Mutations in a minibinder against a nucleoside 2-deoxyribosyltransferase

The target was nucleoside 2-deoxyribosyltransferase from Nocardioides.

Target sequence: MRAYLAAPYAAREQVFNYARDLVRLEFDVTASWIEELHDINAGTIGAAKDLHPGEVAGHALTDLDDIERCDVLVVFTGNYIESFGFDAALLHTGGRHVETGYALAKGKPVFVVGEPENVFHRLPQVTVADSWLELVGALVEHRDAGLAT

Starting binder sequence: GLFLFFSEDFIEEFKKLSPSELIKVVSEIEKLLKELASSPDGSPEDYKKLKRFKEKVVDIYIEKFAR

Backbone model:
């Protein structure tokens, strides 16, 4: 089963660790963005003033393609990411909301880690988990149910 | 202190916990991490040690779903 992980870019090191947990459980992770080098220019797209618009658009197109290829999308909410010790100002970027909306439009199941951030997190195809470990349990259950169909 | 969470005896005891009990342990550690991160007197070193301990408990949880 292929999973996409959506989170604020500043948290990608922590999300990389979550991706490794899924790989240990035999999931494939499609999120190319978490495998990029920890480059301040790439990690501060919303705040960086020296990134070229074409480079930014290229990252966005890659992320949308990764979402289209996934079976499920997992999104980490701002309140959950604060547990990584990040400044709340780094968590105001809205890229994860666009990615979540794209997944919903493509008929992908969505899994939310943390408190719901908007009304779309309450849709029937969206599963909300209070923590990463509860989310892992929900993903395994979803995969097992998919194998039965 | 936080050094008690890194002892071999604590790690072996956590391996005996159920998945639901391990989730509760990780939840409590995450609460402590949030308190450390928001404290003006919070030690960055204590934060890092507690975060590494959380990662060890998460590893125990993941292993219960692996073979």
């Amino acid at each position: 089963m292929r999973a996409y992980l959506a989170a604020p870019y500043a948290a990608r090191e922590q999300v990389f660790n979550y991706a490794r947990d899924l790989v240990r459980l035999e999931f494939d992770v499609t999120a190319s963005w978490i495998e990029e080098l920890h480059d301040i220019n790439a990690g501060t797209i919303g705040a960086a003033k020296d990134l070229h618009p074409g480079e930014v658009a290229g990252h966005a197109l890659t992320d949308l393609d990764d979402i289209e290829r996934c079976d499920v999308l997992v999104v980490f909410t701002g309140n959950y990411i604060e547990s990584f010790g990040f400044d709340a100002a780094l968590l105001h970027t809205g890229g994860r909301h666009v990615e979540t909306g794209y997944a919903l439009a493509k008929g992908k199941p969505v899994f939310v880690v943390g408190e719901p951030e908007n009304v779309f997190h309450r849709l029937p195809q969206v599963t909300v988990a209070d923590s990463w470990l509860e989310l892992v349990g929900a993903l395994v259950e979803h995969r097992d149910a998919g194998l039965a169909t | 202190g936080l050094f008690l969470f890194f002892s071999e005896d604590f790690i072996e005891e956590f391996k005996k916990l159920s998945p639901s009990e391990l989730i509760k342990v990780v939840s409590e550690i995450e609460k402590l991490l949030k308190e450390l991160a928001s404290s003006p007197d919070g030690s960055p070193e204590d934060y890092k040690k507690l975060k590494r301990f959380k990662e060890k408990v998460v590893d125990i949880y993941i292993e219960k779903f692996a073979r």

All structures and binding effects described here were inferred by computation rather than observed in experiments.

The first mutant changed I to A at binder position 62 and, computationally, bound less favorably than the starting sequence, which served as the initial working design. From the binder's third helix, I62 had rested against target D21, R24, L25 and V136. With alanine, the binder could not be placed reliably, suggesting that this patch needed more nonpolar surface than a methyl group offers.

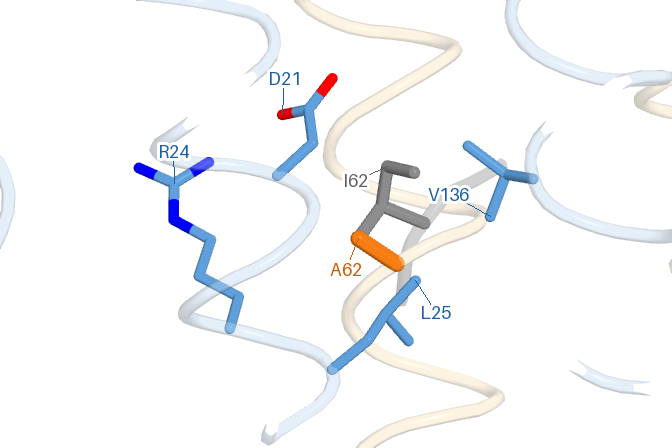
I to A at position 62 near target D21, R24, L25 and V136, with the old side chain gray, the new one orange and target residues blue. In every panel, a dashed line is a polar contact in that particular model; the discussion ignores those that don't recur across predictions.

With I to H at position 62, predicted binding went down, and the binding mode was again uncertain. Histidine has bulk, but its flat, polar ring was probably a poor substitute for a branched hydrocarbon beside target L25 and V136.

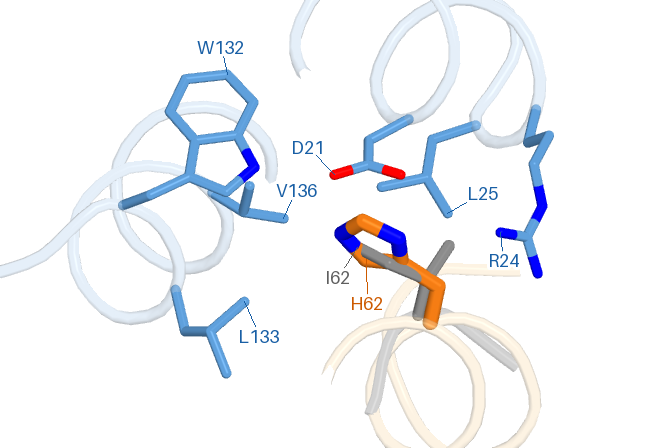
I to H at position 62, overlaid on the earlier pose, with target D21, R24, L25 and V136.

For Y to M at position 61, predicted affinity fell relative to the working design. The binder's Y61 had touched target L133 and V136 and hydrogen-bonded to the L133 backbone. No dependable placement emerged with methionine, which lacks both the ring and the hydroxyl, so either loss could have mattered.

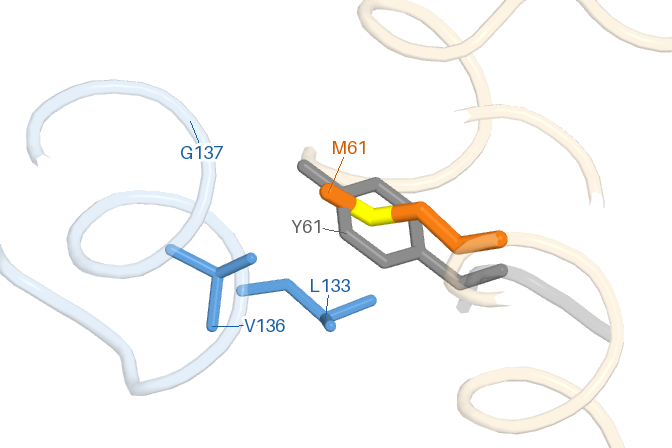
Y to M at position 61, with target L133, V136 and G137.

The mutant with Y to F at position 47 was expected to bind as avidly as the working design, and was not retained. The binder's tyrosine had hydrogen-bonded to the backbone of target F84, whereas phenylalanine simply lay against that residue. The hydroxyl therefore seemed dispensable.

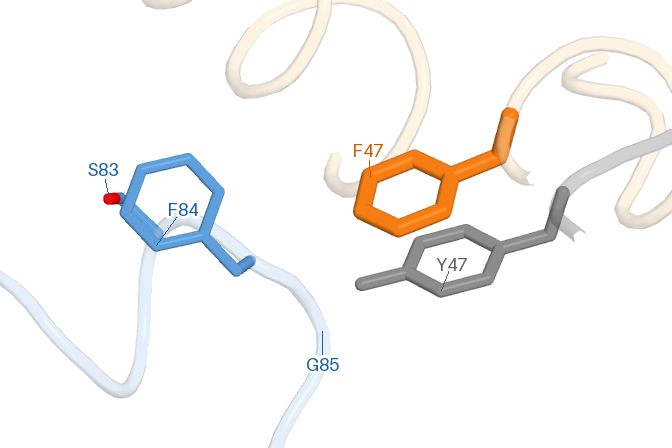
Y to F at position 47, with target S83, F84 and G85.

In the computed comparison, V to Y at position 26 bound far more favorably, and this mutant became the working design. From the second helix, valine had reached only target L133, while tyrosine spanned S131, W132 and L133. The binder also gained a hydrogen bond from S27 to target S131, and its E30 settled against target Y80 and S131. It gave up the Y47 hydrogen bond and the V58 contact with target L133, while its D59 no longer crowded the like-charged target D21. The gain plausibly came from both the ring's broader coverage and these surrounding adjustments.

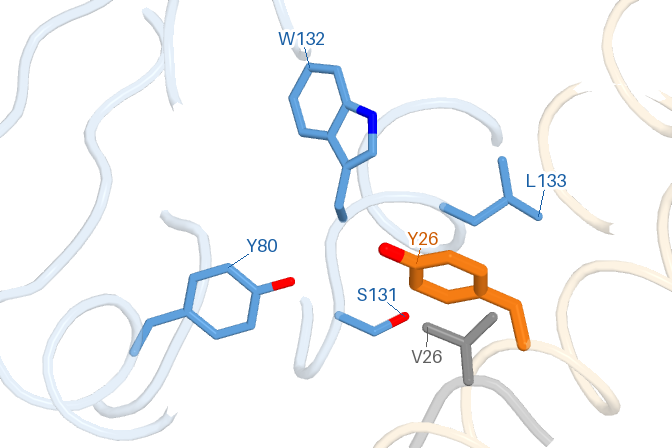
V to Y at position 26, with target Y80, S131, W132 and L133.

After G replaced I at position 62, predicted binding dropped sharply and no clear binding mode remained. Glycine removed the side chain that had covered target D21, R24 and L25, and it also tends to destabilize helices. Even with Y26 present, the binder apparently depended on this position.

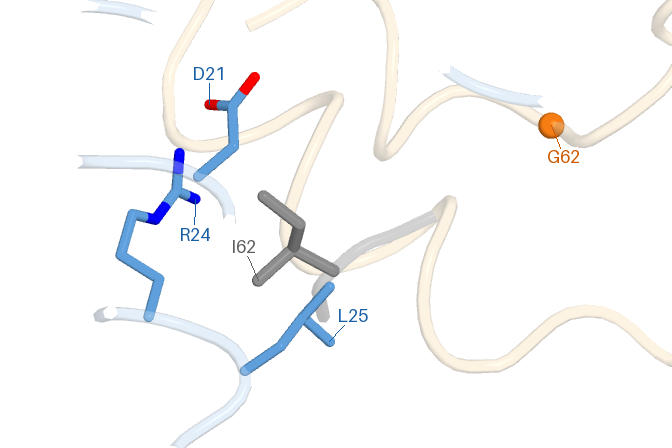
I to G at position 62, overlaid on the earlier pose, with target D21, R24 and L25.

For K to R at position 34 together with A to R at position 37, predicted affinity rose, and both mutations entered the working design. The binder's K34 had touched target S83, and R34 kept that contact while adding a hydrogen bond. A37 had made no lasting contact, but R37 reached target F84 and G85. Arginine's length and hydrogen-bonding tip may have suited this helix end and adjoining loop, although neither mutation was tested alone.

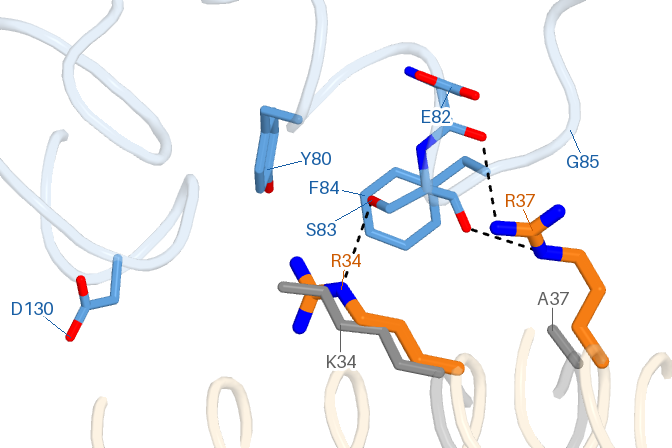
K to R at position 34 and A to R at position 37, with target residues including S83, F84 and G85.

The binder with S to T at position 27 was predicted to bind about as avidly as the working design, which kept serine. Threonine preserved the hydrogen bond to target S131 and added packing against it, so the shared hydroxyl appeared to matter more than the extra methyl group.

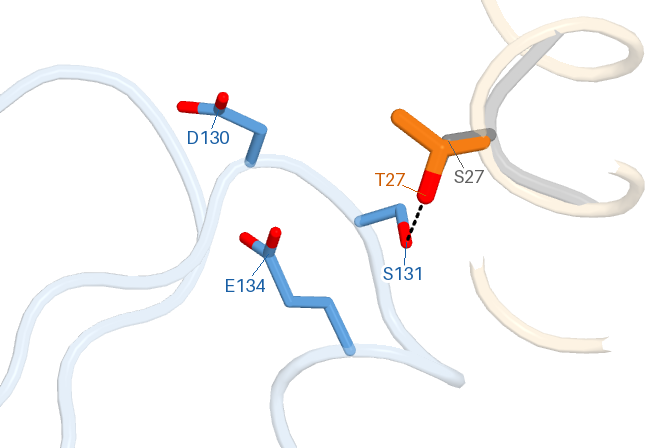
S to T at position 27, with target D130, S131 and E134.

Computationally, the mutant combining I to V at position 62 and E to Q at position 63 bound comparably to the working design and was set aside. Valine lost touch with target D21 but still met R24 and L25. The binder's E63 had only grazed target R24 by this stage, and glutamine made no persistent contact. Unlike alanine, histidine or glycine, valine presumably preserved enough branched, nonpolar surface.

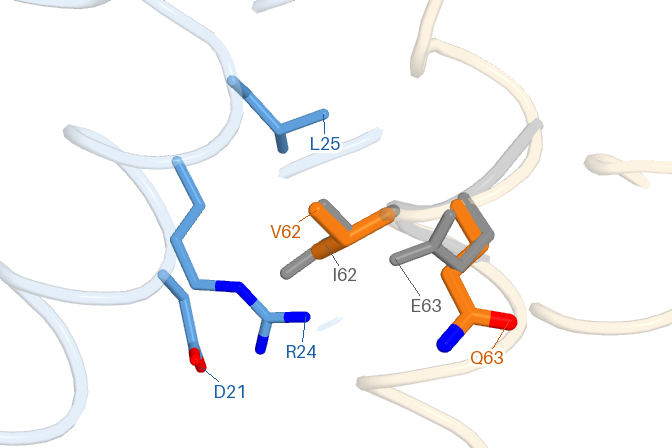
I to V at position 62 and E to Q at position 63, with target D21, R24 and L25.

With E to I at position 30 and K to Y at position 54, predicted binding fell steeply. The binder's E30 had contacted target Y80 and F84 and hydrogen-bonded to Y80, whereas isoleucine met only F84. Position 54 exchanged a marginal contact with target F84 for one with Y18. The binder's Y26 also lost target W132, its S27 lost the bond to S131, and its R37 left F84. Removing the glutamate was a plausible cause, but this pair could not establish it.

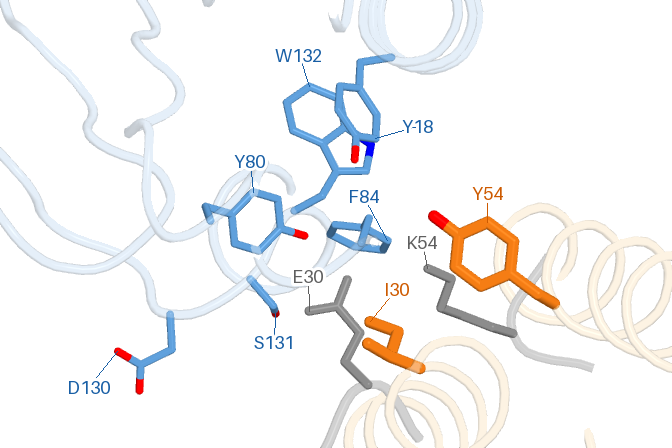
E to I at position 30 and K to Y at position 54, with target residues including Y18, Y80 and F84.

For E to Q at position 55, predicted affinity stayed level, and glutamate was kept. The binder's E55 had no stable partner on the target, while glutamine formed a hydrogen bond with target D21. An amide suits an acidic neighbor, but the bond brought no evident benefit, perhaps because water could serve equally well.

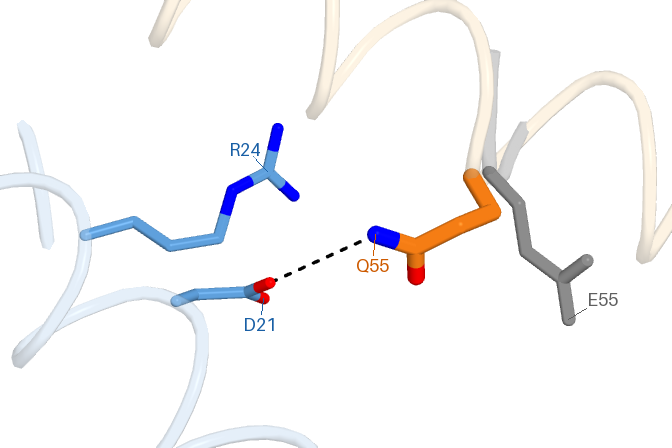
E to Q at position 55, with target D21 and R24.

The mutant pairing S to T at position 27 with F to E at position 65 was expected to bind much as the working design did, and was not adopted. Threonine again bonded to and touched target S131. The binder's F65 had lain against target L25 and V140, which glutamate only brushed. Since the threonine had been neutral alone, this ring probably contributed little, despite its hydrophobic partners.

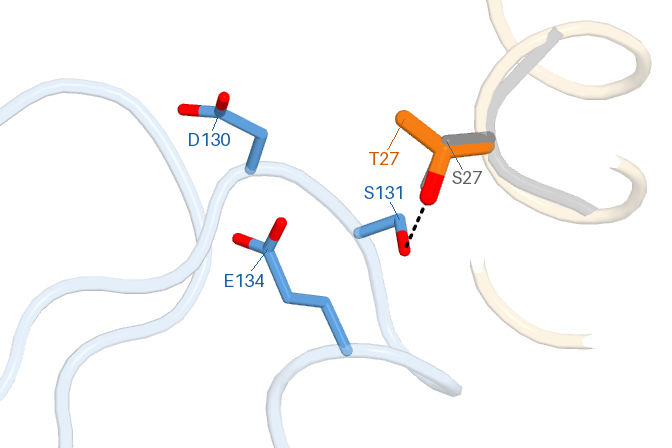
S to T at position 27, with target D130, S131 and E134.

Computationally, the binder carrying E to F at position 30 bound far less favorably than the working design. Phenylalanine touched target Y80, S83 and F84 but could not reproduce glutamate's hydrogen bond to Y80. The binder's S27 lost its bond to target S131, and its R37 and F65 parted from F84 and V140, respectively. Together with the isoleucine mutant, this suggested that position 30 needed a polar partner for Y80, even in aromatic surroundings.

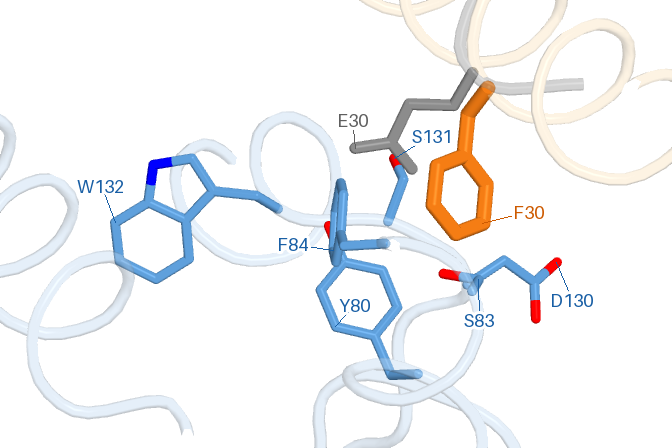
E to F at position 30, with target residues including Y80, S83 and F84.

With S to D at position 39 and K to L at position 51, predicted binding held steady, and neither was carried forward. Binder position 39, in a loop, and position 51, in the third helix, lacked sustained target contact before and after, which probably explained the tolerance.

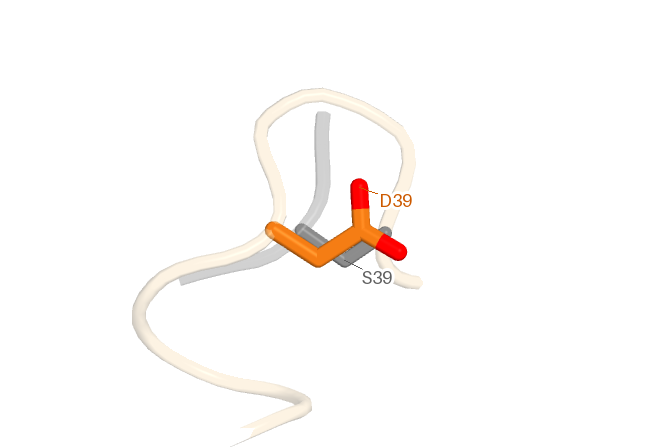
S to D at position 39, with no target residue near enough to be drawn.

For Y to W at position 26 combined with Y to F at position 47, predicted affinity fell substantially. Tryptophan met the same target residues as tyrosine, S131, W132 and L133, while F47 turned a faint contact with target F84 into packing against F84 and G85. The binder's K54 and V58 gained contact with target F84 and L133, respectively. However, its S27 lost the bond to S131, its R37 left F84, and its D59 again approached the like-charged target D21. Because F47 had been neutral in an earlier background, the larger ring at position 26 was the likelier cause, though it was not isolated.

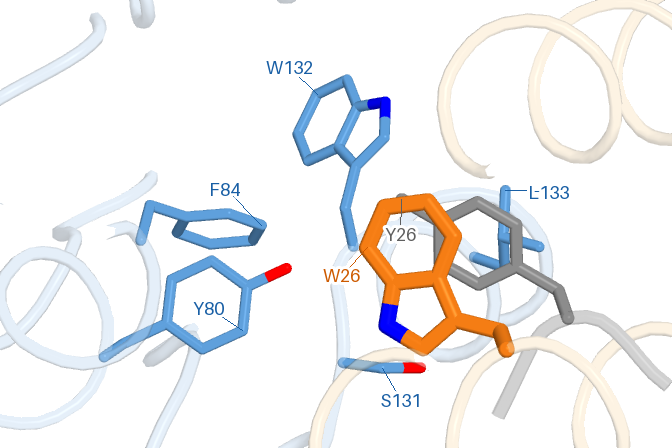
Y to W at position 26, with target residues including S131, W132 and L133.

The binder with S to T at position 27 and V to L at position 58 was predicted to bind as avidly as the working design, which remained unchanged. Threonine engaged target S131 as before, and leucine pressed against target D21, which valine had scarcely reached. A hydrocarbon probably had little to gain beside an acidic residue.

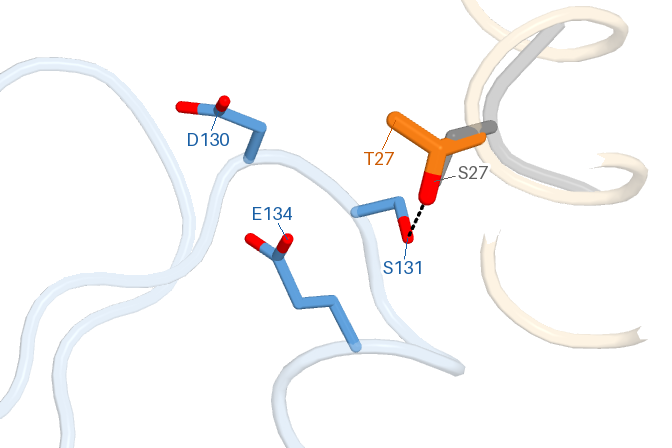
S to T at position 27, with target D130, S131 and E134.

The best design overall thus carried V to Y at position 26, K to R at position 34 and A to R at position 37. It was predicted to bind far better than the starting sequence, through a confidently modelled interface.

Final binder sequence: GLFLFFSEDFIEEFKKLSPSELIKVYSEIEKLLRELRSSPDGSPEDYKKLKRFKEKVVDIYIEKFAR

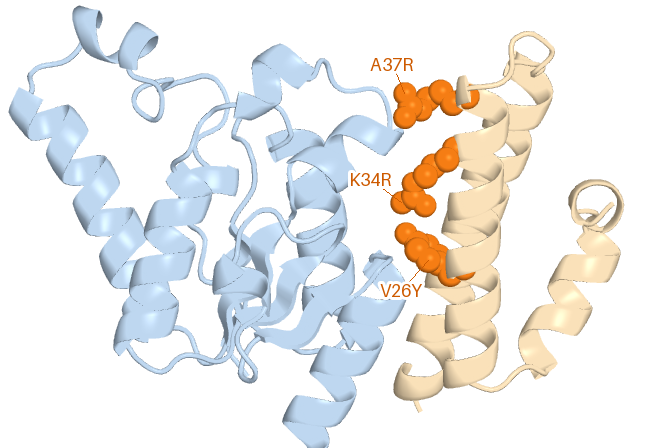
The final complex, with the target pale blue, the binder pale orange and side chains differing from the start shown as orange spheres.

Along the binder's second helix, the predictions favored tyrosine at position 26 over target S131, W132 and L133, serine or threonine at 27 to bond with target S131, and glutamate at 30 to bond with target Y80. They also favored the arginine pair at 34 and 37, facing target S83, F84 and G85. In the third helix, they favored tyrosine at 61 against target L133 and V136, and a branched aliphatic residue at 62 against target R24 and L25. The binder's I23 contact with target L133 and E134, and its D59 salt bridge with target R24, completed the interface but were never varied. The predictions argued against hydrophobic replacements at 30, methionine at 61, glycine, alanine or histidine at 62, and probably tryptophan at 26. They gave little reward for extra contacts with target D21, and suggested avoiding changes that disturb the contacts of the binder's S27 and R37.